# Tuning a nanobody against a plant cystatin

The target was a cystatin domain-containing protein from Pentapetalae.

Target sequence: MAKGTLHQFTTFLTLLLLTVILFHSFQVNGLGGRIVGGRTKVKNVKSNQEIQQLGRYCVEEYNRGQQRFHHGSGGQRLSFDEVVEAETQVVSGIKYYLKISAVKPNGVPKNFDAVVVVKAWENYRELLNFSPSKNN

Starting nanobody, numbered sequentially: QVQLVESGGGLVQAEGSLRLSCLVSGDYFDYSSMGWYRQAPGKQREFVARISVSGSTRYADSVRGRFTISKDNSKKTLYLQMGSLQPEDTAVYYCRLFPSYTYWGQGTQVTVSS

The predicted pose of the binder on its target:
């Protein structure tokens, strides 16, 4: 009586451990940067505080670069207005594609496209690209 | 279109120095994060250094303190100043621009002899 019950318990634990191991392996293999997900639209962007803060970060990073590398009248400081569109993509982190409304010193709003990657578990984010939108 | 042309590689003695250059044609130089990667024979391409849009720099642990990344926006040129070179630094070095679709150069060979 006790032998059969112990065997079933040991078998159950072994199967449970194997399923946990397989699940973790599947998650790592599916997320380990070898698989790039599609781009997904973010809903309610204008009320999304995290997205709006990320857009502000992008404008501030752009301005910092303009100040650091500017030697003439080429670059102008932008004032962040809002993020108007956003998409996300799962990579080795989350890559955000933002359309940002920002204002030049002359007060005319323009759209800019930004690509920023965030790896929250590393406390890492980096603006990869920030350029004028073609449809301004 | 973006074109990237690496130069400045060559044969150098251990403990020597080289400066690599990457000339960028097109409009993306002022808008993009940029970096250097390298690939030794039989190995995967690995990160060396990056300079962000804001000018912040990052380095692989294996090169920190020996290599310096910089850029000159007026010349549209990215640089890698490599010092205290060791045989383990032998690789093809590539520059890279970081829009959502990544651009690479053709590479420049660096060979460090004992």
């Amino acid at each position: 009586m006790a032998k059969g019950t112990l065997h079933q318990f040991t078998t159950f634990l072994t199967l449970l451990l194997l399923t946990v191991i397989l699940f973790h392996s599947f998650q790592v293999n599916g997320l380990g940067g070898r698989i790039v997900g599609g781009r997904t639209k973010v809903k309610n962007v204008k009320s999304n505080q995290e997205i709006q803060q990320l857009g502000r970060y992008c404008v501030e990073e752009y301005n910092r670069g303009q100040q650091r590398f500017h030697h003439g009248s080429g670059g102008q400081r932008l004032s962040f207005d809002e993020v108007v569109e956003a998409e996300t993509q799962v990579v080795s982190g989350i890559k955000y594609y933002l359309k940002i409304s920002a204002v030049k010193p002359n007060g005319v709003p323009k759209n800019f496209d930004a690509v920023v990657v965030v790896k929250a578990w590393e406390n890492y984010r980096e603006l990869l690209n920030f350029s004028p939108s073609k449809n301004n | 279109q973006v074109q990237l042309v690496e130069s400045g590689g060559g044969l150098v003695q251990a403990e020597g120095s080289l400066r690599l250059s990457c000339l960028v044609s097109g409009d993306y130089f002022d808008y993009s994060s940029m970096g250097w990667y390298r690939q030794a024979p039989g190995k995967q391409r690995e990160f060396v250094a990056r300079i962000s849009v804001s000018g912040s720099t990052r380095y692989a642990d294996s090169v920190r303190g020996r290599f310096t990344i910089s850029k000159d926006n007026s010349k549209k040129t990215l640089y890698l100043q490599m010092g205290s070179l060791q045989p383990e630094d032998t690789a093809v070095y590539y520059c890279r621009l970081f829009p959502s679709y990544t651009y690479w150069g053709q590479g420049t060979q660096v060979t460090v002899s004992s």

All structures and binding effects described here came from computation, not measurement.

## Design 1

Given Pro99Ala and Thr102Ser, the nanobody was expected to bind far better than the starting design. Both mutations sat in CDR3. Alanine only grazed the target's Asn129, as proline had, and position 102 made no lasting contact either way. The contacts did not explain the gain, though removing proline may have let the loop relax. This became the working design.

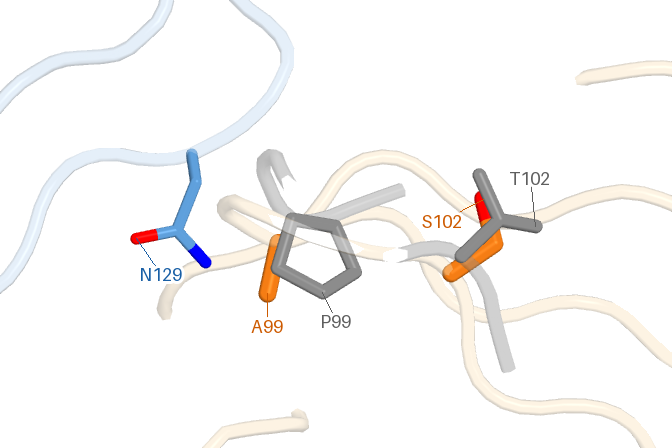
Pro99Ala and Thr102Ser with target Asn129, showing old side chains in gray, new ones in orange and target residues in blue. In every panel, a dashed line is a polar contact in that particular model; the discussion ignores those that don't recur across predictions.

## Design 2

The short version for Asp30Lys and Ser56Trp: likely no change in binding. In CDR1, position 30 brushed the target's Gln66 and His70 with either charge. In CDR2, tryptophan skimmed target Arg68, as serine had, and also Glu61. The binder's Arg50 lost its hydrogen bond to target Tyr124. Both mutated sites seemed too peripheral to matter much, and neither mutation was kept.

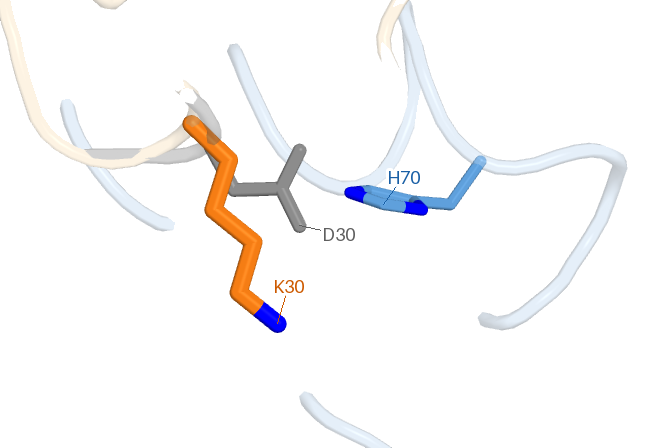
Asp30Lys with target His70.

## Design 3

Put simply, Ser32Pro and Ser52Lys made the modelled binder stick less tightly. Proline, with no hydroxyl or backbone NH to offer, lost Ser32's hydrogen bond to target Asn129. The neighboring binder Tyr31 left target Phe130, Ser131 and Pro132 for Gln66, suggesting a disturbed CDR1. Lys52 lay against target Glu126, like serine, without forming a salt bridge. The pair was dropped.

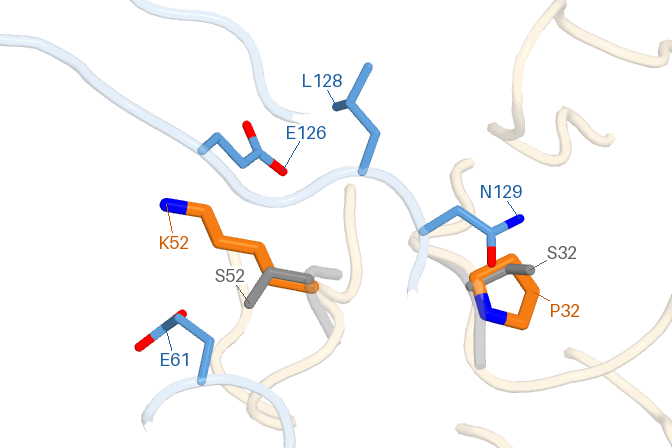
Ser32Pro and Ser52Lys with target Glu61, Glu126, Leu128 and Asn129.

## Design 4

The affinity of the Ser54Gln and Phe98Ile variant was estimated to be far lower than the working design's. Ser54 in CDR2 had hydrogen-bonded to Glu61 on the target's helix, while Phe98 in CDR3 had rested on target Leu128 and made a backbone hydrogen bond to Asn129. The variant could not be placed reliably on the target, so its contacts were unknown. It was discarded.

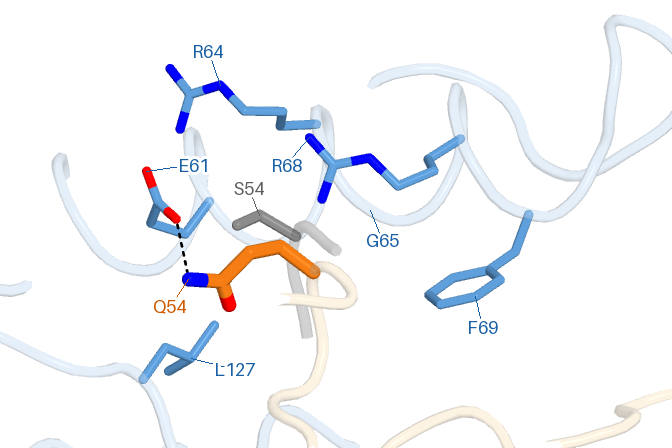
Ser54Gln with target Glu61, Arg64, Gly65, Arg68, Phe69 and Leu127.

## Design 5

Against the target, Tyr28Ile and Ser52Leu made for a better predicted binder. Position 28 in CDR1 gave up faint contacts with target Asn129 and Ser131. Leucine took serine's place against target Glu126, perhaps covering the nonpolar stem of that side chain better. The gain came even though binder Tyr31 lost contact with target Tyr62, and binder Arg50 its hydrogen bond to Tyr124. Both mutations entered the working design.

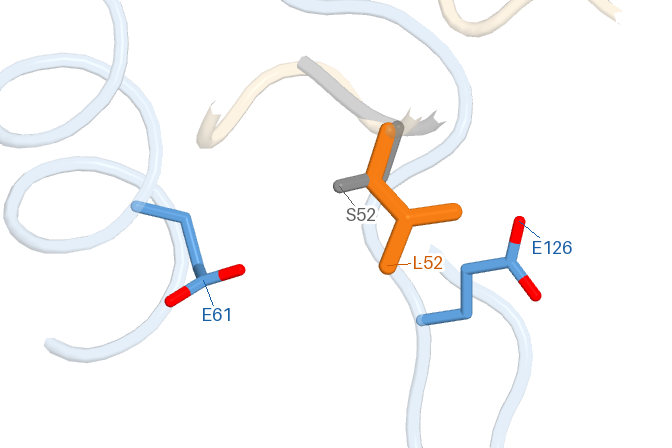
Ser52Leu with target Glu61 and Glu126.

## Design 6

Given Arg50Leu and Gly55Val in CDR2, the variant was expected to bind less well than the working design. Uncharged leucine could not keep Arg50's salt bridge to target Glu126, a plausible cause of the decline. Val55 pressed on target Gly65, which glycine had only brushed, while binder Ile51 and Ser54 lost their packing against target Phe69 and Glu61, respectively. Neither mutation was retained.

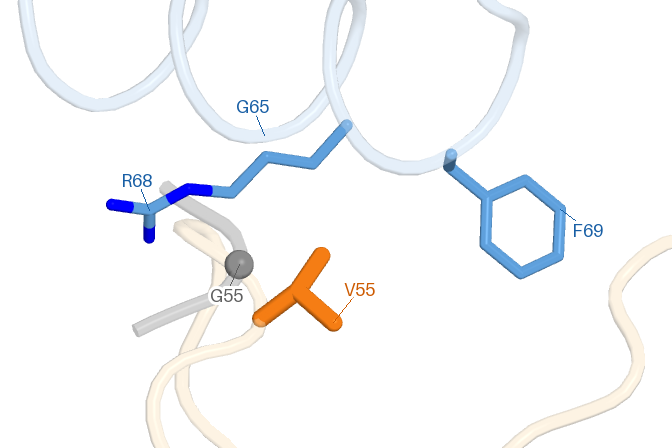
Gly55Val with target Gly65, Arg68 and Phe69.

## Design 7

The short version for Ile51Leu and Phe98His: binding likely stayed about the same. Leucine preserved position 51's hydrophobic contact with target Phe69. Histidine still lay on target Leu128, although the backbone hydrogen bond to Asn129 disappeared. One flat aromatic ring apparently could stand in for another. The working design was unchanged.

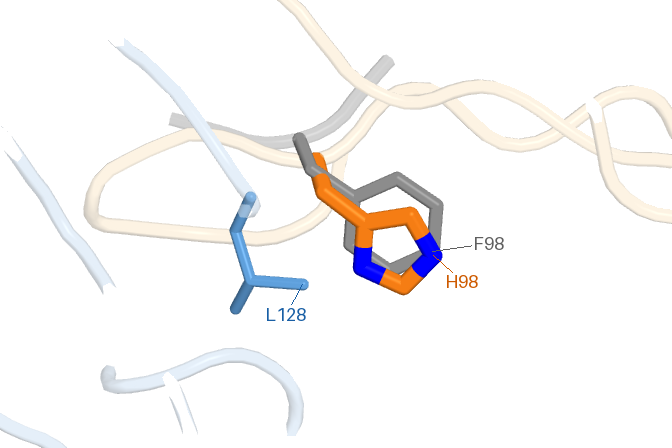
Phe98His with target Leu128.

## Design 8

Put simply, Ser32Tyr and Ser100Asp were predicted to loosen the binder's grip greatly. Tyr32 traded serine's hydrogen bond to target Asn129 for packing there and a hydrogen bond to Ser131. Position 100 in CDR3 remained marginal. New contacts formed with target Tyr62 and His70, but binder Tyr31 lost its backbone bond to Asn129, and binder Ser33 and Phe98 came off Leu128. The bulky ring may have pried the binder from this target strand. The pair was rejected.

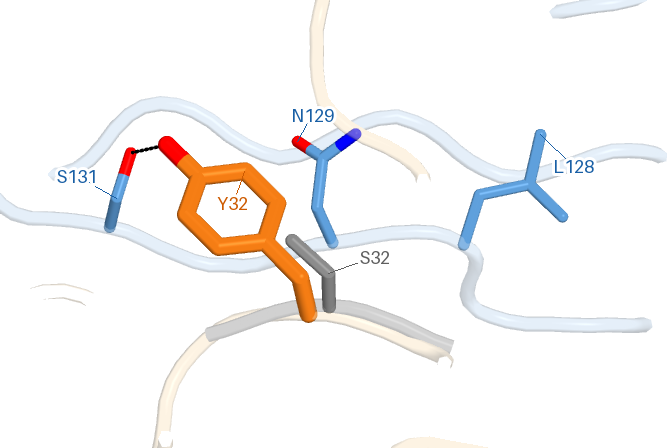
Ser32Tyr with target Leu128, Asn129 and Ser131.

## Design 9

With Arg58Lys and Tyr101Glu, affinity was estimated to be higher than the working design's. Lys58 in CDR2 lightly touched target Tyr124 and Glu126, where arginine had made no lasting contact. Glu101 in CDR3 gave up tyrosine's packing against target Arg34. A positive charge near Glu126 may have helped, but the contacts offered no clear explanation. Both mutations were carried forward.

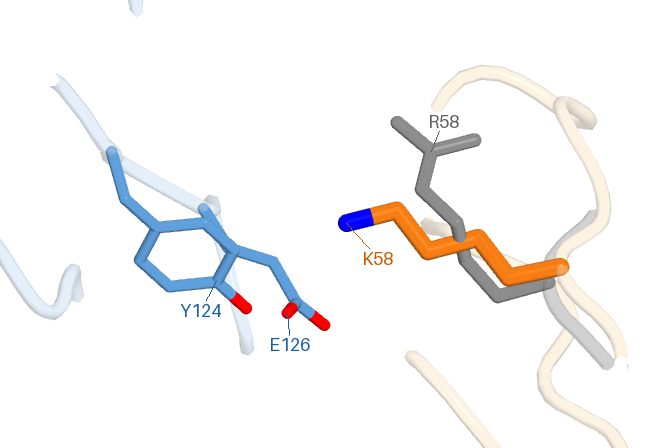
Arg58Lys with target Tyr124 and Glu126.

## Design 10

Against the target, Leu52Val and Phe98Asn made for a worse binder in the model. Val52 still met target Glu126, and Asn98 still met Leu128. Binder Tyr31 and Arg50 even added packing on target Tyr62 and Glu126, respectively. Both replacements were smaller, however, and polar asparagine probably suited a leucine surface poorly. They were not adopted.

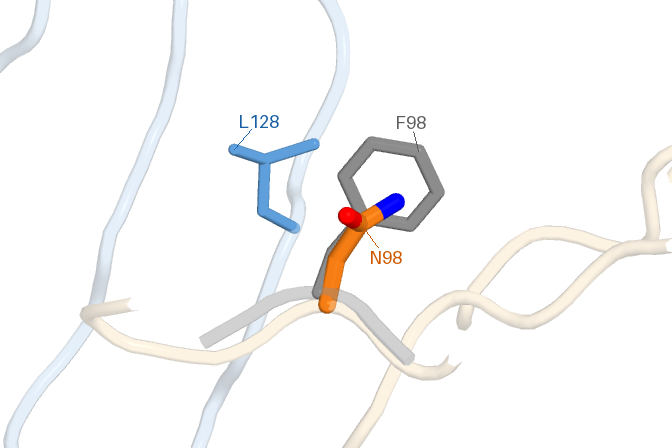
Phe98Asn with target Leu128.

## Design 11

Given Ser54His and Phe98Asn, predicted binding fell far short of the working design's. His54 kept the hydrogen bond to target Glu61 and the contact with Arg64, but no longer packed against Glu61. Asn98 only grazed target Leu128 and Asn129. Binder Ala99 gained contact with Asn129, while Ile51 lost target Phe69. Together with design 4, this hinted at little room at position 54, though both designs also replaced Phe98. The pair was dropped.

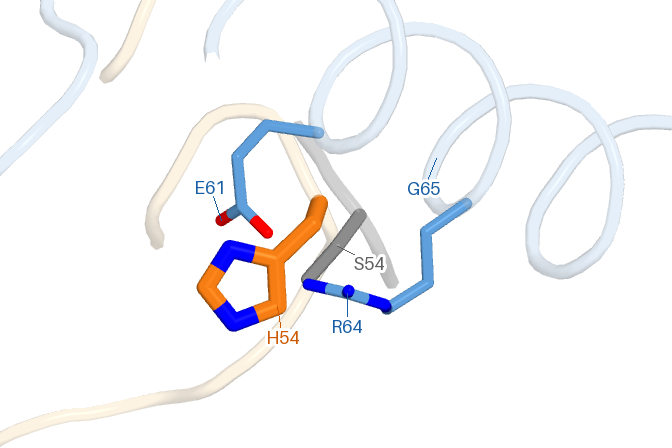
Ser54His with target Glu61, Arg64 and Gly65.

## Design 12

The short version for Arg50Lys and Gly55Leu: likely no real change in affinity. Lysine kept the salt bridge to target Glu126. Leu55 exchanged glycine's backbone hydrogen bond to target Arg68 for packing on Gly65, Arg68 and Phe69. Binder Ile51 and framework Lys71 lost Phe69, while binder Ser33 gained hydrogen bonds to the target backbone at Leu127 and Leu128. Gains and losses seemed to cancel, and the working design stood.

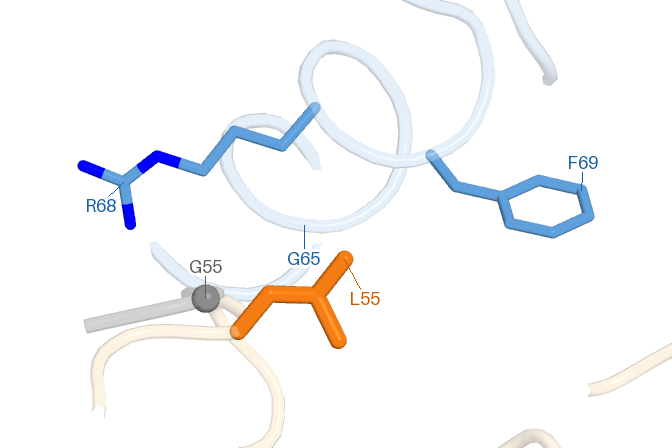
Gly55Leu with target Gly65, Arg68 and Phe69.

## Design 13

Put simply, Leu52Val and Gly55Arg were expected to weaken the binder's hold. Valine stayed against target Glu126. Arg55 lay on target Arg68 and Phe69, losing the backbone hydrogen bond and bringing like charges together. Binder Ser33 again gained bonds to the target backbone, and Ile51 and Lys71 again lost Phe69. Charge repulsion or the shorter side chain at 52 could have been responsible. Neither mutation was kept.

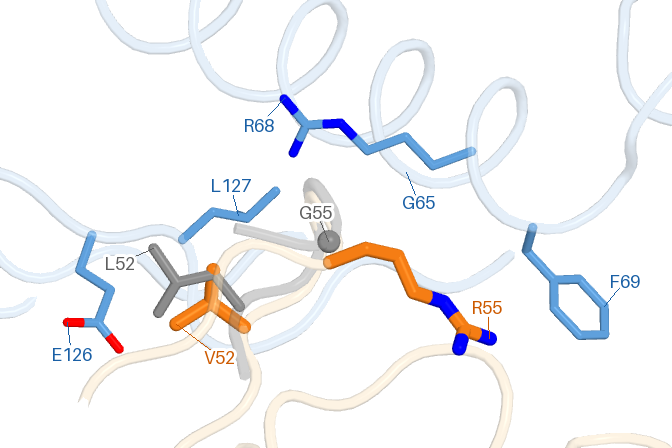
Gly55Arg and Leu52Val with target Gly65, Arg68, Phe69, Glu126 and Leu127.

## Design 14

For Gly55Phe with Phe98Leu, the estimated affinity was below the working design's. Phe55 covered target Gly65, Arg68 and Phe69, at the cost of the backbone bond to Arg68 and the Phe69 contacts of binder Ile51 and Lys71. Leu98 still reached target Leu128. Since a similar trade at 55 had been tolerated in design 12, losing the ring at 98 was a reasonable suspect. The pair was set aside.

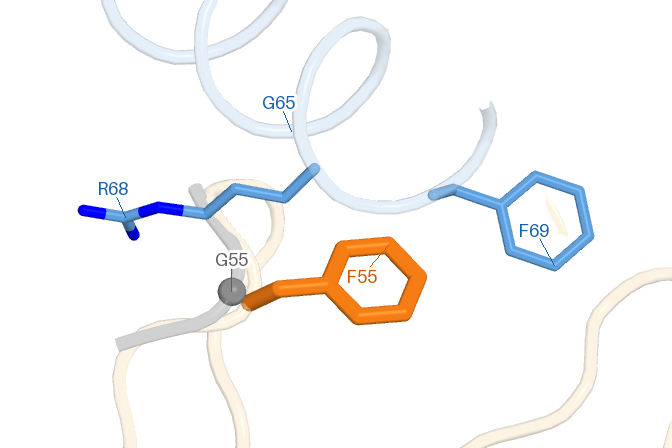
Gly55Phe with target Gly65, Arg68 and Phe69.

## Design 15

Against the target, Tyr31Phe and Ser33Asp made for a far worse predicted binder. Tyr31 and Ser33 had paired backbone to backbone with target Phe130 and Leu128, respectively, and Ser33 had also hydrogen-bonded to Glu126. No trustworthy bound arrangement emerged for the variant. An aspartate beside the acidic Glu126 seemed the likelier problem, though loss of the tyrosine hydroxyl was not tested alone. Both were discarded.

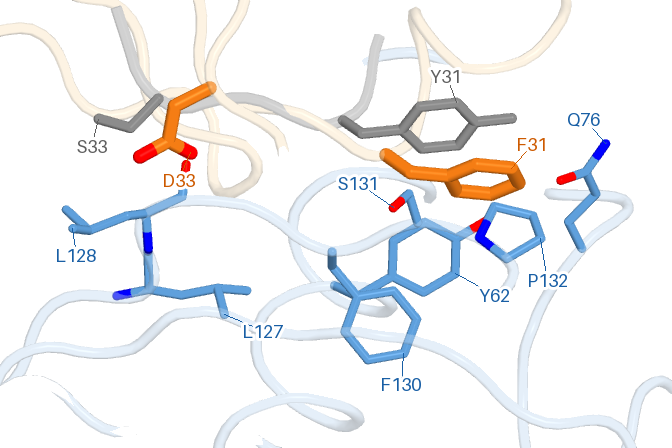
Tyr31Phe and Ser33Asp with target Tyr62, Gln76, Leu127, Leu128, Phe130, Ser131 and Pro132.

## Design 16

Given Asp27Phe and Ser32Asp in CDR1, the variant was expected to bind far less well than the working design. Position 27 had no lasting target contact before or after. Asp32 still hydrogen-bonded to target Asn129, but binder Tyr31 lost its backbone bond to that residue. As in designs 3 and 8, replacing Ser32 coincided with disturbance next door, suggesting that serine's compact, neutral side chain mattered. The mutations were left out.

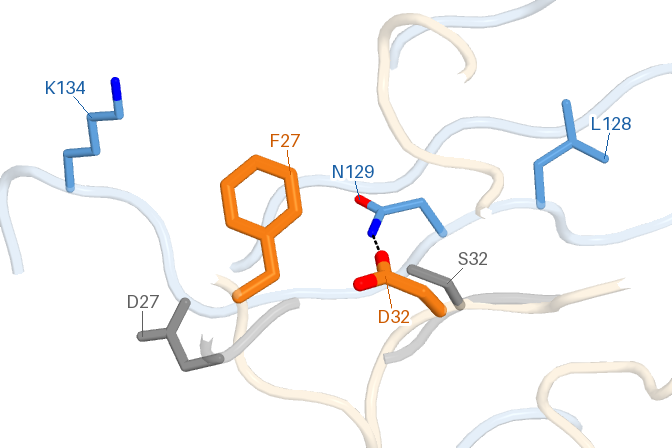
Ser32Asp and Asp27Phe with target Leu128, Asn129 and Lys134.

## Design 17

The short version for Ile28Phe and Tyr31Lys: likely worse binding. Phe28 only skimmed target Asn129, as isoleucine had, plus Ser131. Lys31 preserved the backbone hydrogen bonds to target Asn129 and Phe130 and the packing on Ser131 and Pro132, but no longer packed against Phe130. A flexible, charged chain probably covered this patch less well than a ring. The pair was not kept.

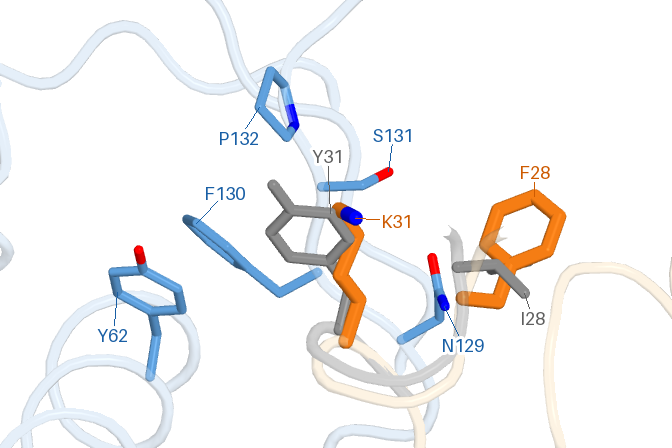
Tyr31Lys and Ile28Phe with target Tyr62, Asn129, Phe130, Ser131 and Pro132.

## The best design

Design 9 was the best overall, with a confidently modelled interface and far better predicted binding than the start. It carried Tyr28Ile, Ser52Leu, Arg58Lys, Pro99Ala, Tyr101Glu and Thr102Ser.

Final sequence: QVQLVESGGGLVQAEGSLRLSCLVSGDIFDYSSMGWYRQAPGKQREFVARILVSGSTKYADSVRGRFTISKDNSKKTLYLQMGSLQPEDTAVYYCRLFASESYWGQGTQVTVSS

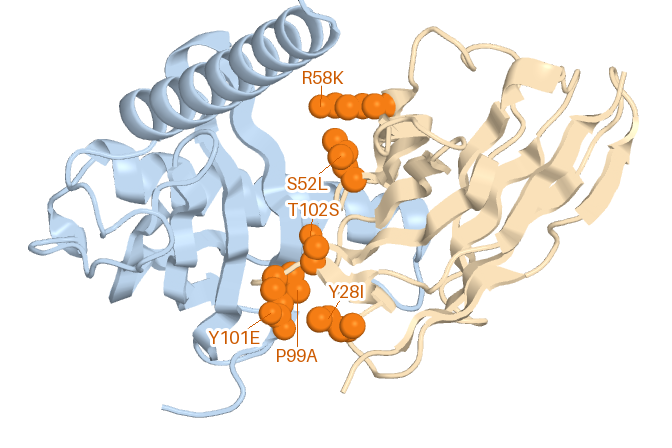
The final complex, with the target in pale blue, the binder in pale orange and side chains that differ from the start as orange spheres.

## What this target wants

Because mutations came in pairs, single-position preferences were inferences. The predictions favored preserving CDR1's pairing with the target strand from Glu126 to Pro132. That meant tyrosine at binder position 31 over target Phe130, Ser131 and Pro132, and small, neutral serines at 32 and 33, hydrogen-bonding to target Asn129 and Glu126.

Around target Glu126, they favored a positive charge at binder position 50, either arginine or lysine, and leucine at 52. Target Leu128 was best served by an aromatic ring at binder position 98, phenylalanine or histidine. On the target's helix, the favored arrangement put binder Ser54 against Glu61 and isoleucine or leucine at 51 against Phe69. Glycine sufficed at 55, where leucine was tolerated but no larger residue came with a gain.

The predictions argued against proline, bulk or negative charge at binder position 32, aspartate at 33, larger residues at 54, and losing the charge at 50 or a ring at 31 or 98. Improvements came from leaving those anchors intact and adjusting the residues around them.